User: The target is small ribosomal subunit protein uS9: MMDKAIFNGLGRRKTSVARVYIVSGNGKLTINDKIFASAEEYFKDRVRARHAFEPLVVTNNDGKLDVFVRVEGGGLSGQAGAVRLALARALIKMDTSFKPVLKSHGMLSRDPRMVERKKYGLRKARRAPQYSKR
The starting binder is a nanobody: QVQLVESGGGLVQAGGSLRLSCAASGFDFEQNVMAWYRQAPGKQRELVAAILFKTLGEYADFVKGRFTISRGNAKNTVYLQMNSLSVEDTAVYYCATSNATSLRSEPKYWGQGTQVTVSS
How does it sit on the target?

Expert: It has no reliable predicted placement. All structures and effects discussed here come from computation rather than measurement, and real binding may differ. Residues are numbered sequentially along each chain, not by an antibody scheme. Each variant is compared with its parent, the best design so far.

User: Would the L52G variant be a stronger or a weaker candidate for binding?

Expert: Weaker, the prediction suggests, so L52 stays. Glycine removes a hydrophobic side chain from CDR2 and loosens the backbone. Neither design settles into a trustworthy pose, so contacts cannot explain the difference.

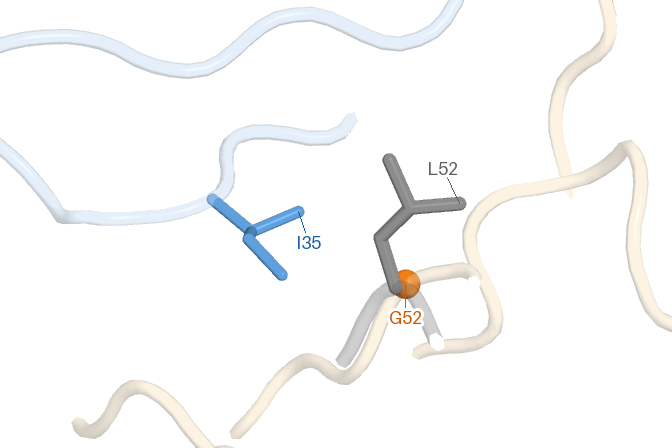
L52G near target I35, with the parent laid onto the variant's pose, the old side chain in gray, the new residue in orange and the target in blue. Each close-up shows one of several predicted models, with close polar atoms joined by dashes; the description keeps to bonds found in a majority of the models.

User: Verdict on A100P?

Expert: Predicted to be beneficial, and this variant becomes the parent. The binder now takes a defined position, with P100 in CDR3 resting against Y21 on a target strand. Proline restricts the backbone and its ring pairs well with aromatic side chains, so it may both steady the loop and supply a contact.

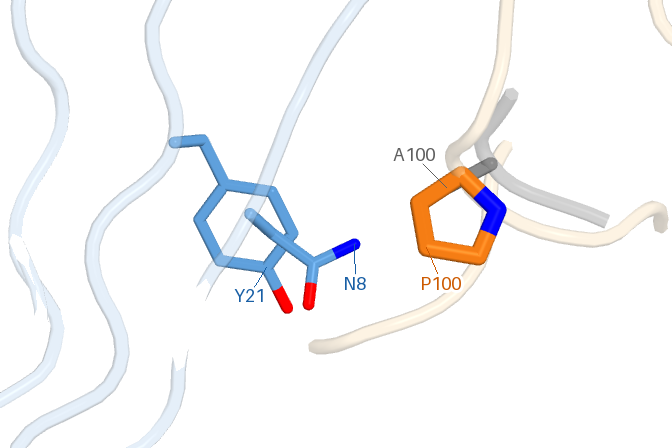
A100P with target N8 and Y21.

User: Does binding survive F53W intact?

Expert: No, it is predicted to weaken sharply, and the mutation is dropped. F53 in CDR2 lies against target Y21, F68 and R70, whereas the tryptophan variant cannot be placed with confidence. The larger double ring is probably too bulky for this patch of strands.

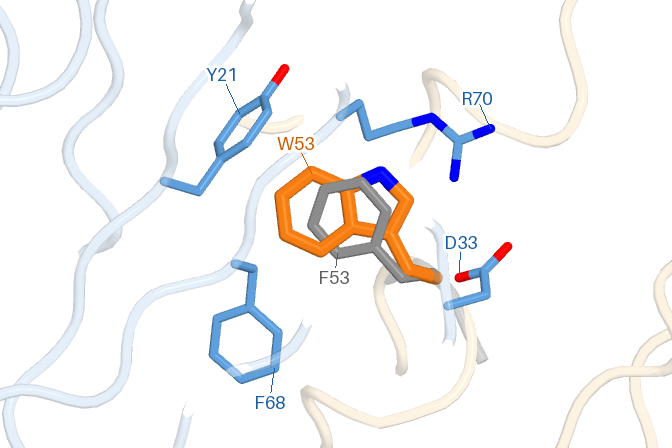
F53W with target Y21, D33, F68 and R70.

User: My colleague thinks the F53M variant binds more poorly than the parent. Is that true?

Expert: No, it is expected to bind far more strongly, and it is the new parent. M53 keeps the contacts with target Y21 and R70 but gives up F68. Elsewhere, binder Q31 trades a hydrogen bond to target Y21 for packing against target R19, and binder T55 reaches target D33. A slimmer, flexible hydrophobic side chain may let the surrounding loops settle more comfortably.

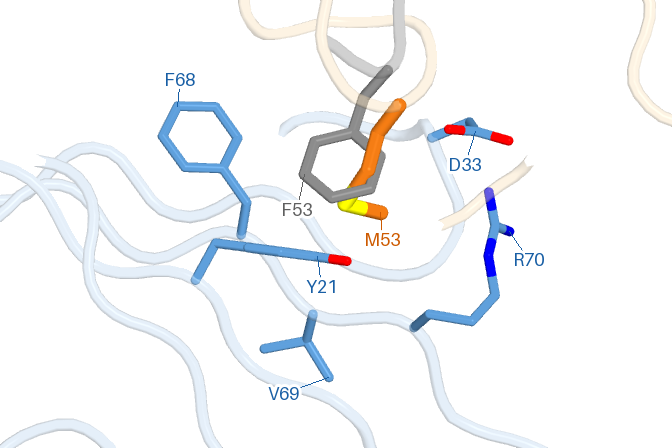
F53M with target Y21, D33, F68, V69 and R70.

User: What's the binding outcome of L56I?

Expert: A large predicted reduction, so L56 stays. Both leucine and isoleucine at this CDR2 position touch target F68, so the contacts do not explain it. Isoleucine branches closer to the backbone, which might disturb the shape of the loop.

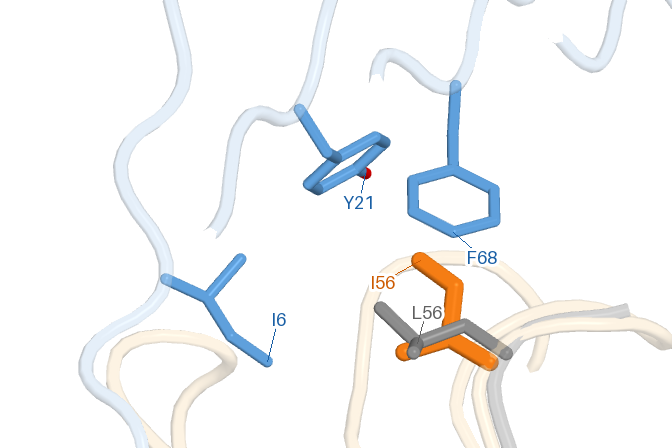
L56I with target I6, Y21 and F68.

User: Is P100F likely to be harmful to binding?

Expert: Yes, it is predicted to be very harmful, and P100 is kept. Proline sits against target Y21, but with phenylalanine the binder's position becomes uncertain. An aromatic ring could in principle stack on tyrosine, yet here the extra bulk, the lost backbone restraint or both seem to outweigh that.

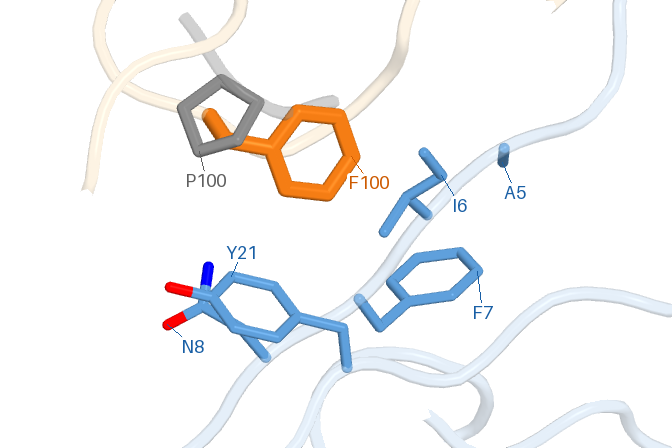
P100F with target A5, I6, F7, N8 and Y21.

User: Would M53D make a stronger or a weaker candidate?

Expert: Much weaker, by prediction, so M53 remains. Methionine lies against target Y21 and R70, while aspartate leaves no dependable pose. A nearby arginine might suggest a salt bridge, but this spot appears to need nonpolar packing, and a short, charged side chain is costly to shield from water.

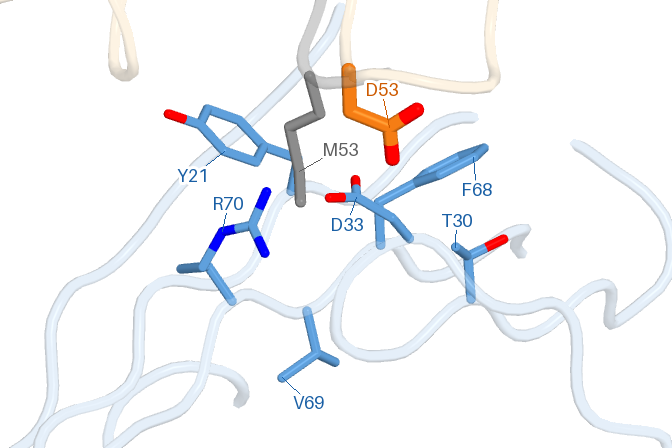
M53D laid onto the parent's pose, with target residues including Y21, F68 and R70.

User: Verdict on L103F?

Expert: Strongly detrimental in the prediction, and not carried forward. L103 in CDR3 makes a hydrophobic contact with I6, in the target's N-terminal segment, and the variant has no clear docking position. Phenylalanine is also hydrophobic, so its larger, flatter shape is the likely problem.

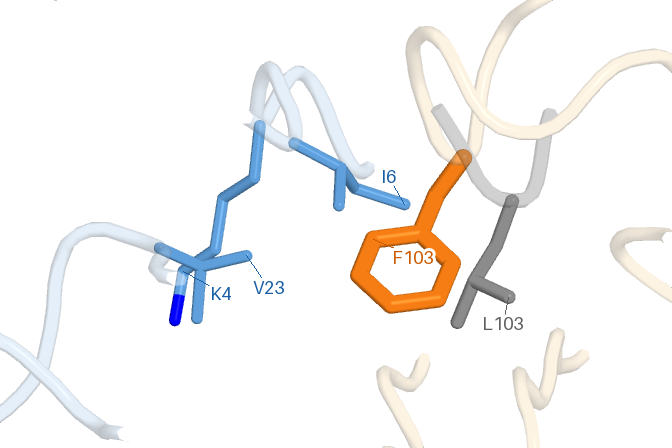
L103F with target K4, I6 and V23.

User: Does binding come through L52S intact?

Expert: No, modelled binding falls steeply, so the parent stands. L52 now bridges target I6 and Y21, linking the N-terminal segment to the strand surface, and with serine the pose is no longer reliable. Glycine also did worse here, which suggests that the position needs a substantial nonpolar side chain.

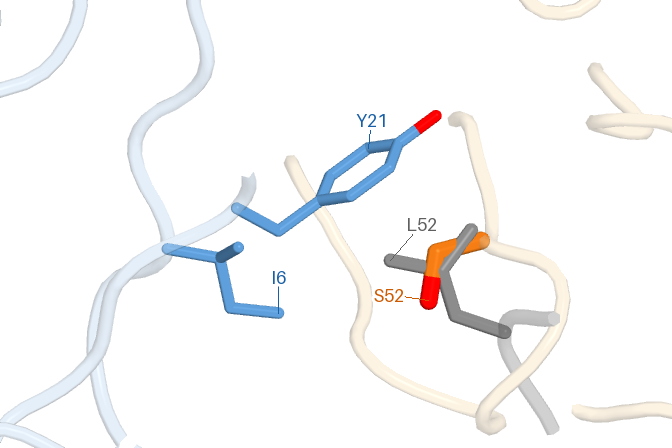
L52S with target I6 and Y21.

User: Does the E58G variant bind more poorly than the parent, as my colleague thinks?

Expert: No, it is predicted to bind more strongly, and it becomes the parent. This CDR2 position makes little contact itself: E58 grazes target M1, and G58 grazes target M2. Around it, however, the binder's framework residue L47 gains a contact with target M2, and binder L103 gains one with target M1. Binder S102 shifts its hydrogen bond from target D3 to the backbone of M2. Removing the glutamate plausibly makes room for the target's N-terminus to lie against the nanobody.

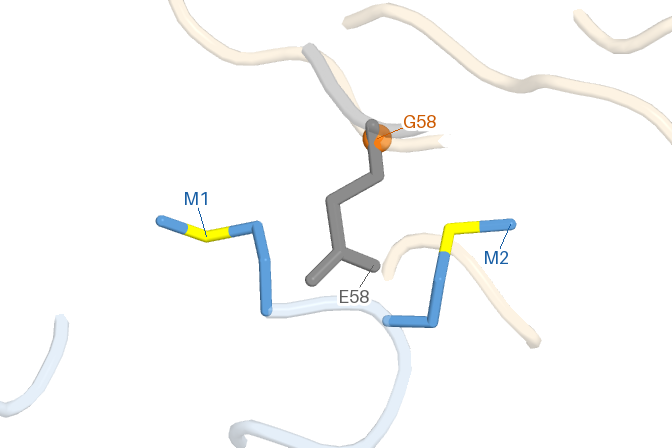
E58G with target M1 and M2.

User: What's the binding outcome of T55G?

Expert: A steep computed reduction, so T55 is retained. This CDR2 threonine nestles against target T30, D33 and F68, and without it the binder finds no convincing placement. Glycine probably costs both that packing and some of the loop's stiffness.

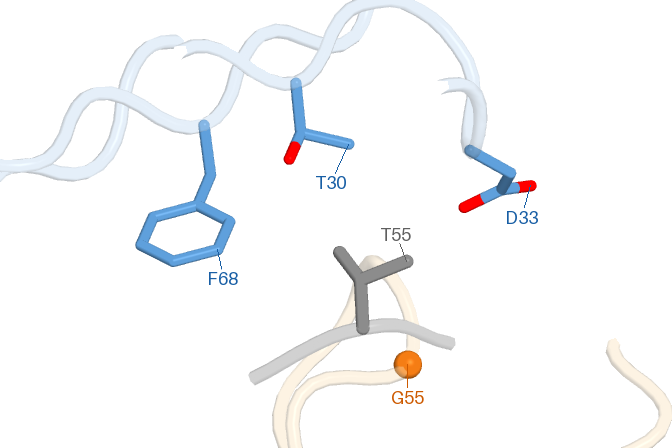
T55G laid onto the parent's pose, with target T30, D33 and F68.

User: Is Y59H likely to harm binding?

Expert: No, it is expected to be neutral, and the parent keeps Y59. Tyrosine and histidine at this CDR2 position both only brush target M2. Exchanging one polar ring for another seems acceptable at the edge of the interface.

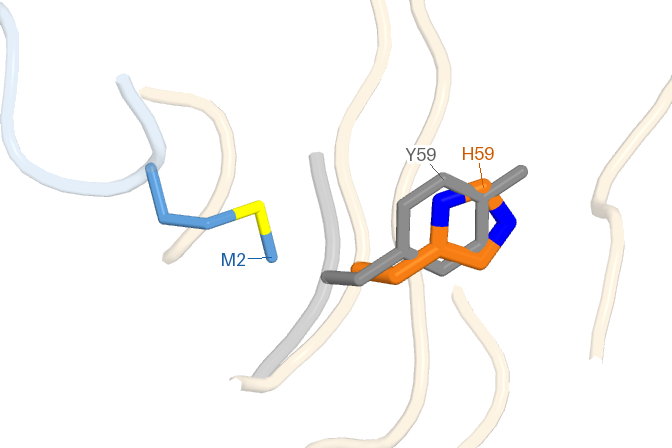
Y59H with target M2.

User: Would the M53S variant be a stronger or a weaker candidate?

Expert: Far weaker, according to the prediction, so M53 stays. Its packing against target Y21 and R70 gives way to an unresolved pose. Serine is uncharged, so charge need not be the whole reason aspartate fared badly. Together, the variants suggest a need for hydrophobic reach with limited bulk: serine and aspartate are too short and polar, tryptophan too large, and phenylalanine workable but well behind methionine.

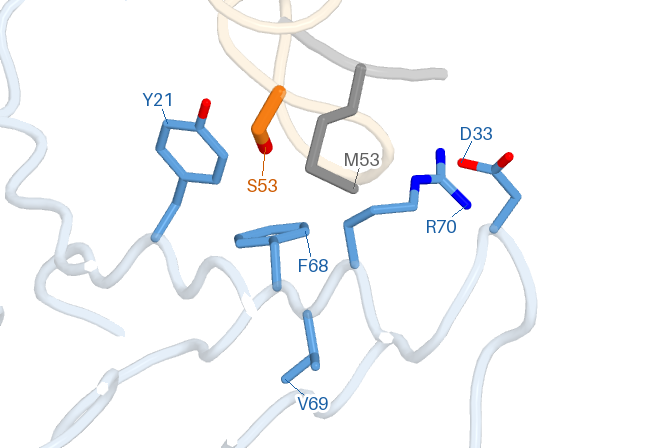
M53S laid onto the parent's pose, with target residues including Y21, F68 and R70.

User: Verdict on Q31N?

Expert: Neutral, as modelled, and Q31 is kept. In CDR1, glutamine lies against target R19 and hydrogen bonds to it. The shorter asparagine bonds to target Y21 instead, so one polar contact may compensate for the other.

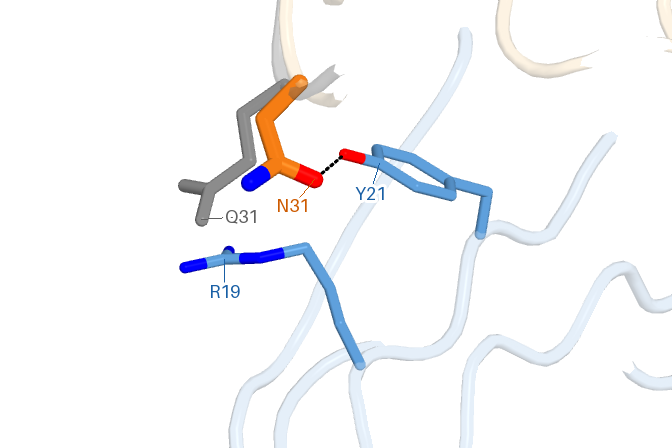
Q31N with target R19 and Y21.

User: Does binding survive R104K intact?

Expert: Yes, predicted binding is about the same, and the parent is unchanged. Like arginine, lysine at this CDR3 position forms a salt bridge with target D3, touches target M2 and shares a backbone hydrogen bond with it. It also packs against D3, while binder L103 loses its contact with target M1. Either long, positive side chain appears to serve.

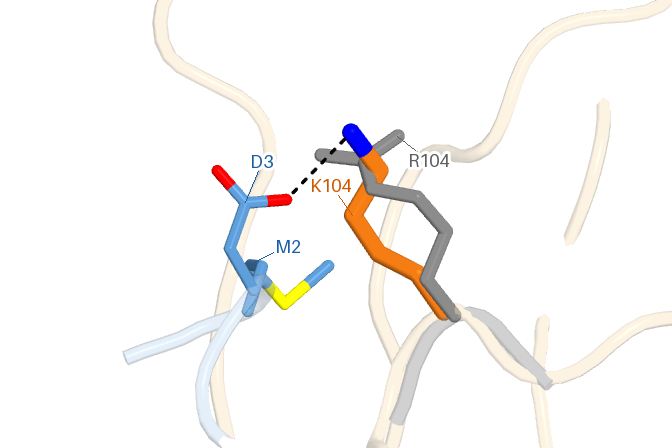
R104K with target M2 and D3.

User: My colleague expects the Y59F variant to bind more poorly than the parent. What is your view?

Expert: The prediction agrees, by a wide margin, so Y59 stays. Its faint contact with target M2 disappears, binder S102 loses its hydrogen bond to the M2 backbone, and binder L103 no longer touches target M1. These changes do not fully explain so large a drop. Since histidine was tolerated, a polar group on the ring may help organize this part of the binder.

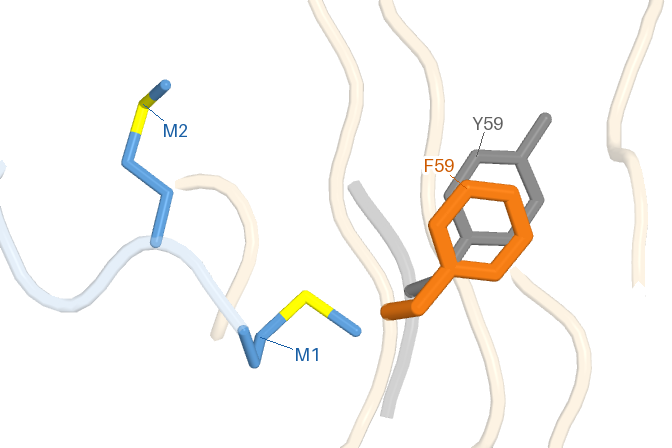
Y59F with target M1 and M2.

User: What's the binding outcome of S102D?

Expert: A large expected reduction, and the mutation is set aside. S102 in CDR3 hydrogen bonds to the backbone of target M2, whereas the variant lacks a well-defined pose. Charged aspartate cannot donate a hydrogen bond as serine's hydroxyl can, and it may also be repelled by nearby target D3.

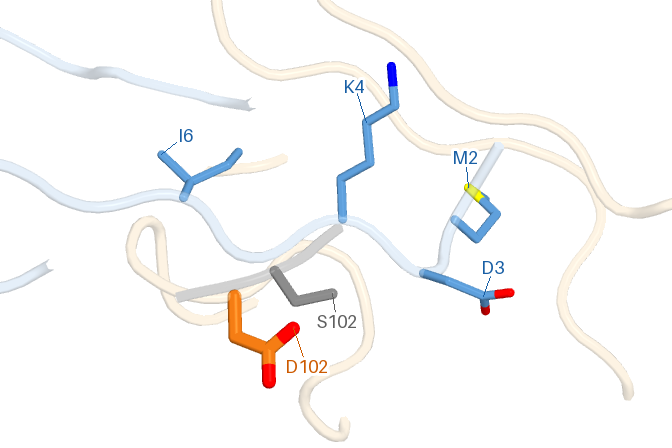
S102D with target M2, D3, K4 and I6.

User: Is T101S likely to be harmful to binding?

Expert: No, it is predicted to be neutral, so T101 remains. This CDR3 residue bonds to target I6 backbone to backbone, which serine does too. Binder S102 loses its hydrogen bond to target M2 at no evident cost, suggesting that S102D suffered more from adding aspartate than from losing that bond.

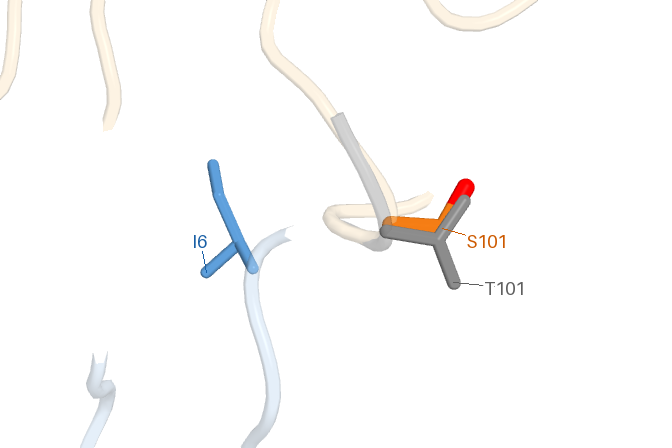
T101S with target I6.

User: Which design is best overall?

Expert: The one carrying A100P, F53M and E58G, which has a confidently modelled interface and is predicted to bind far better than the start.
Its sequence is: QVQLVESGGGLVQAGGSLRLSCAASGFDFEQNVMAWYRQAPGKQRELVAAILMKTLGGYADFVKGRFTISRGNAKNTVYLQMNSLSVEDTAVYYCATSNPTSLRSEPKYWGQGTQVTVSS

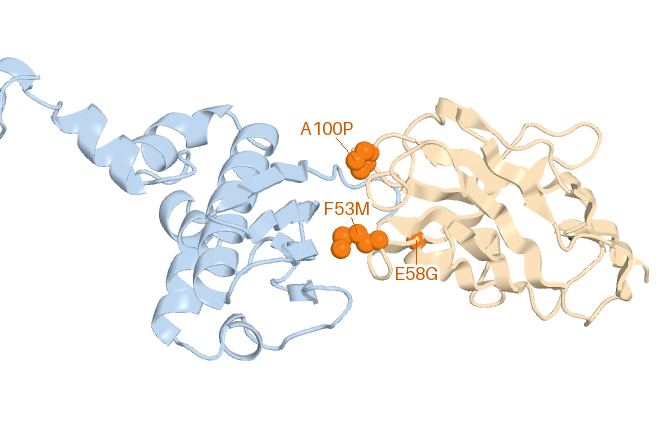
The whole final complex, with the target in pale blue, the binder in pale orange and the side chains that differ from the start as orange spheres.

User: What does this target want from a binder?

Expert: The predictions favor a binder that covers two neighboring surfaces. The first is the strand face around target Y21, F68 and R70, which suits closely fitted, mostly nonpolar side chains. On the binder, that means leucine at 52 and 56, flexible methionine at 53, threonine at 55 and proline at 100. At the rim, binder E30 forms a salt bridge with target R70, though no variant tests it, and either amide side chain serves at 31.

The second is the target's N-terminal segment, from M1 to I6. The binder holds it through backbone hydrogen bonds from 101 and 104, leucines at 47 and 103, and a positive charge at 104 facing target D3. Glycine at binder position 58 appears to leave room for this segment.

The predictions argue against enlarging 53, 100 or 103 with aromatic rings, shrinking 52, 53 or 55 to very small residues, and placing aspartate at 53 or 102. Even conservative swaps need care: they are tolerated at 31, 101 and 104, but modelled binding strongly favors leucine over isoleucine at 56, and a polar ring over phenylalanine at 59.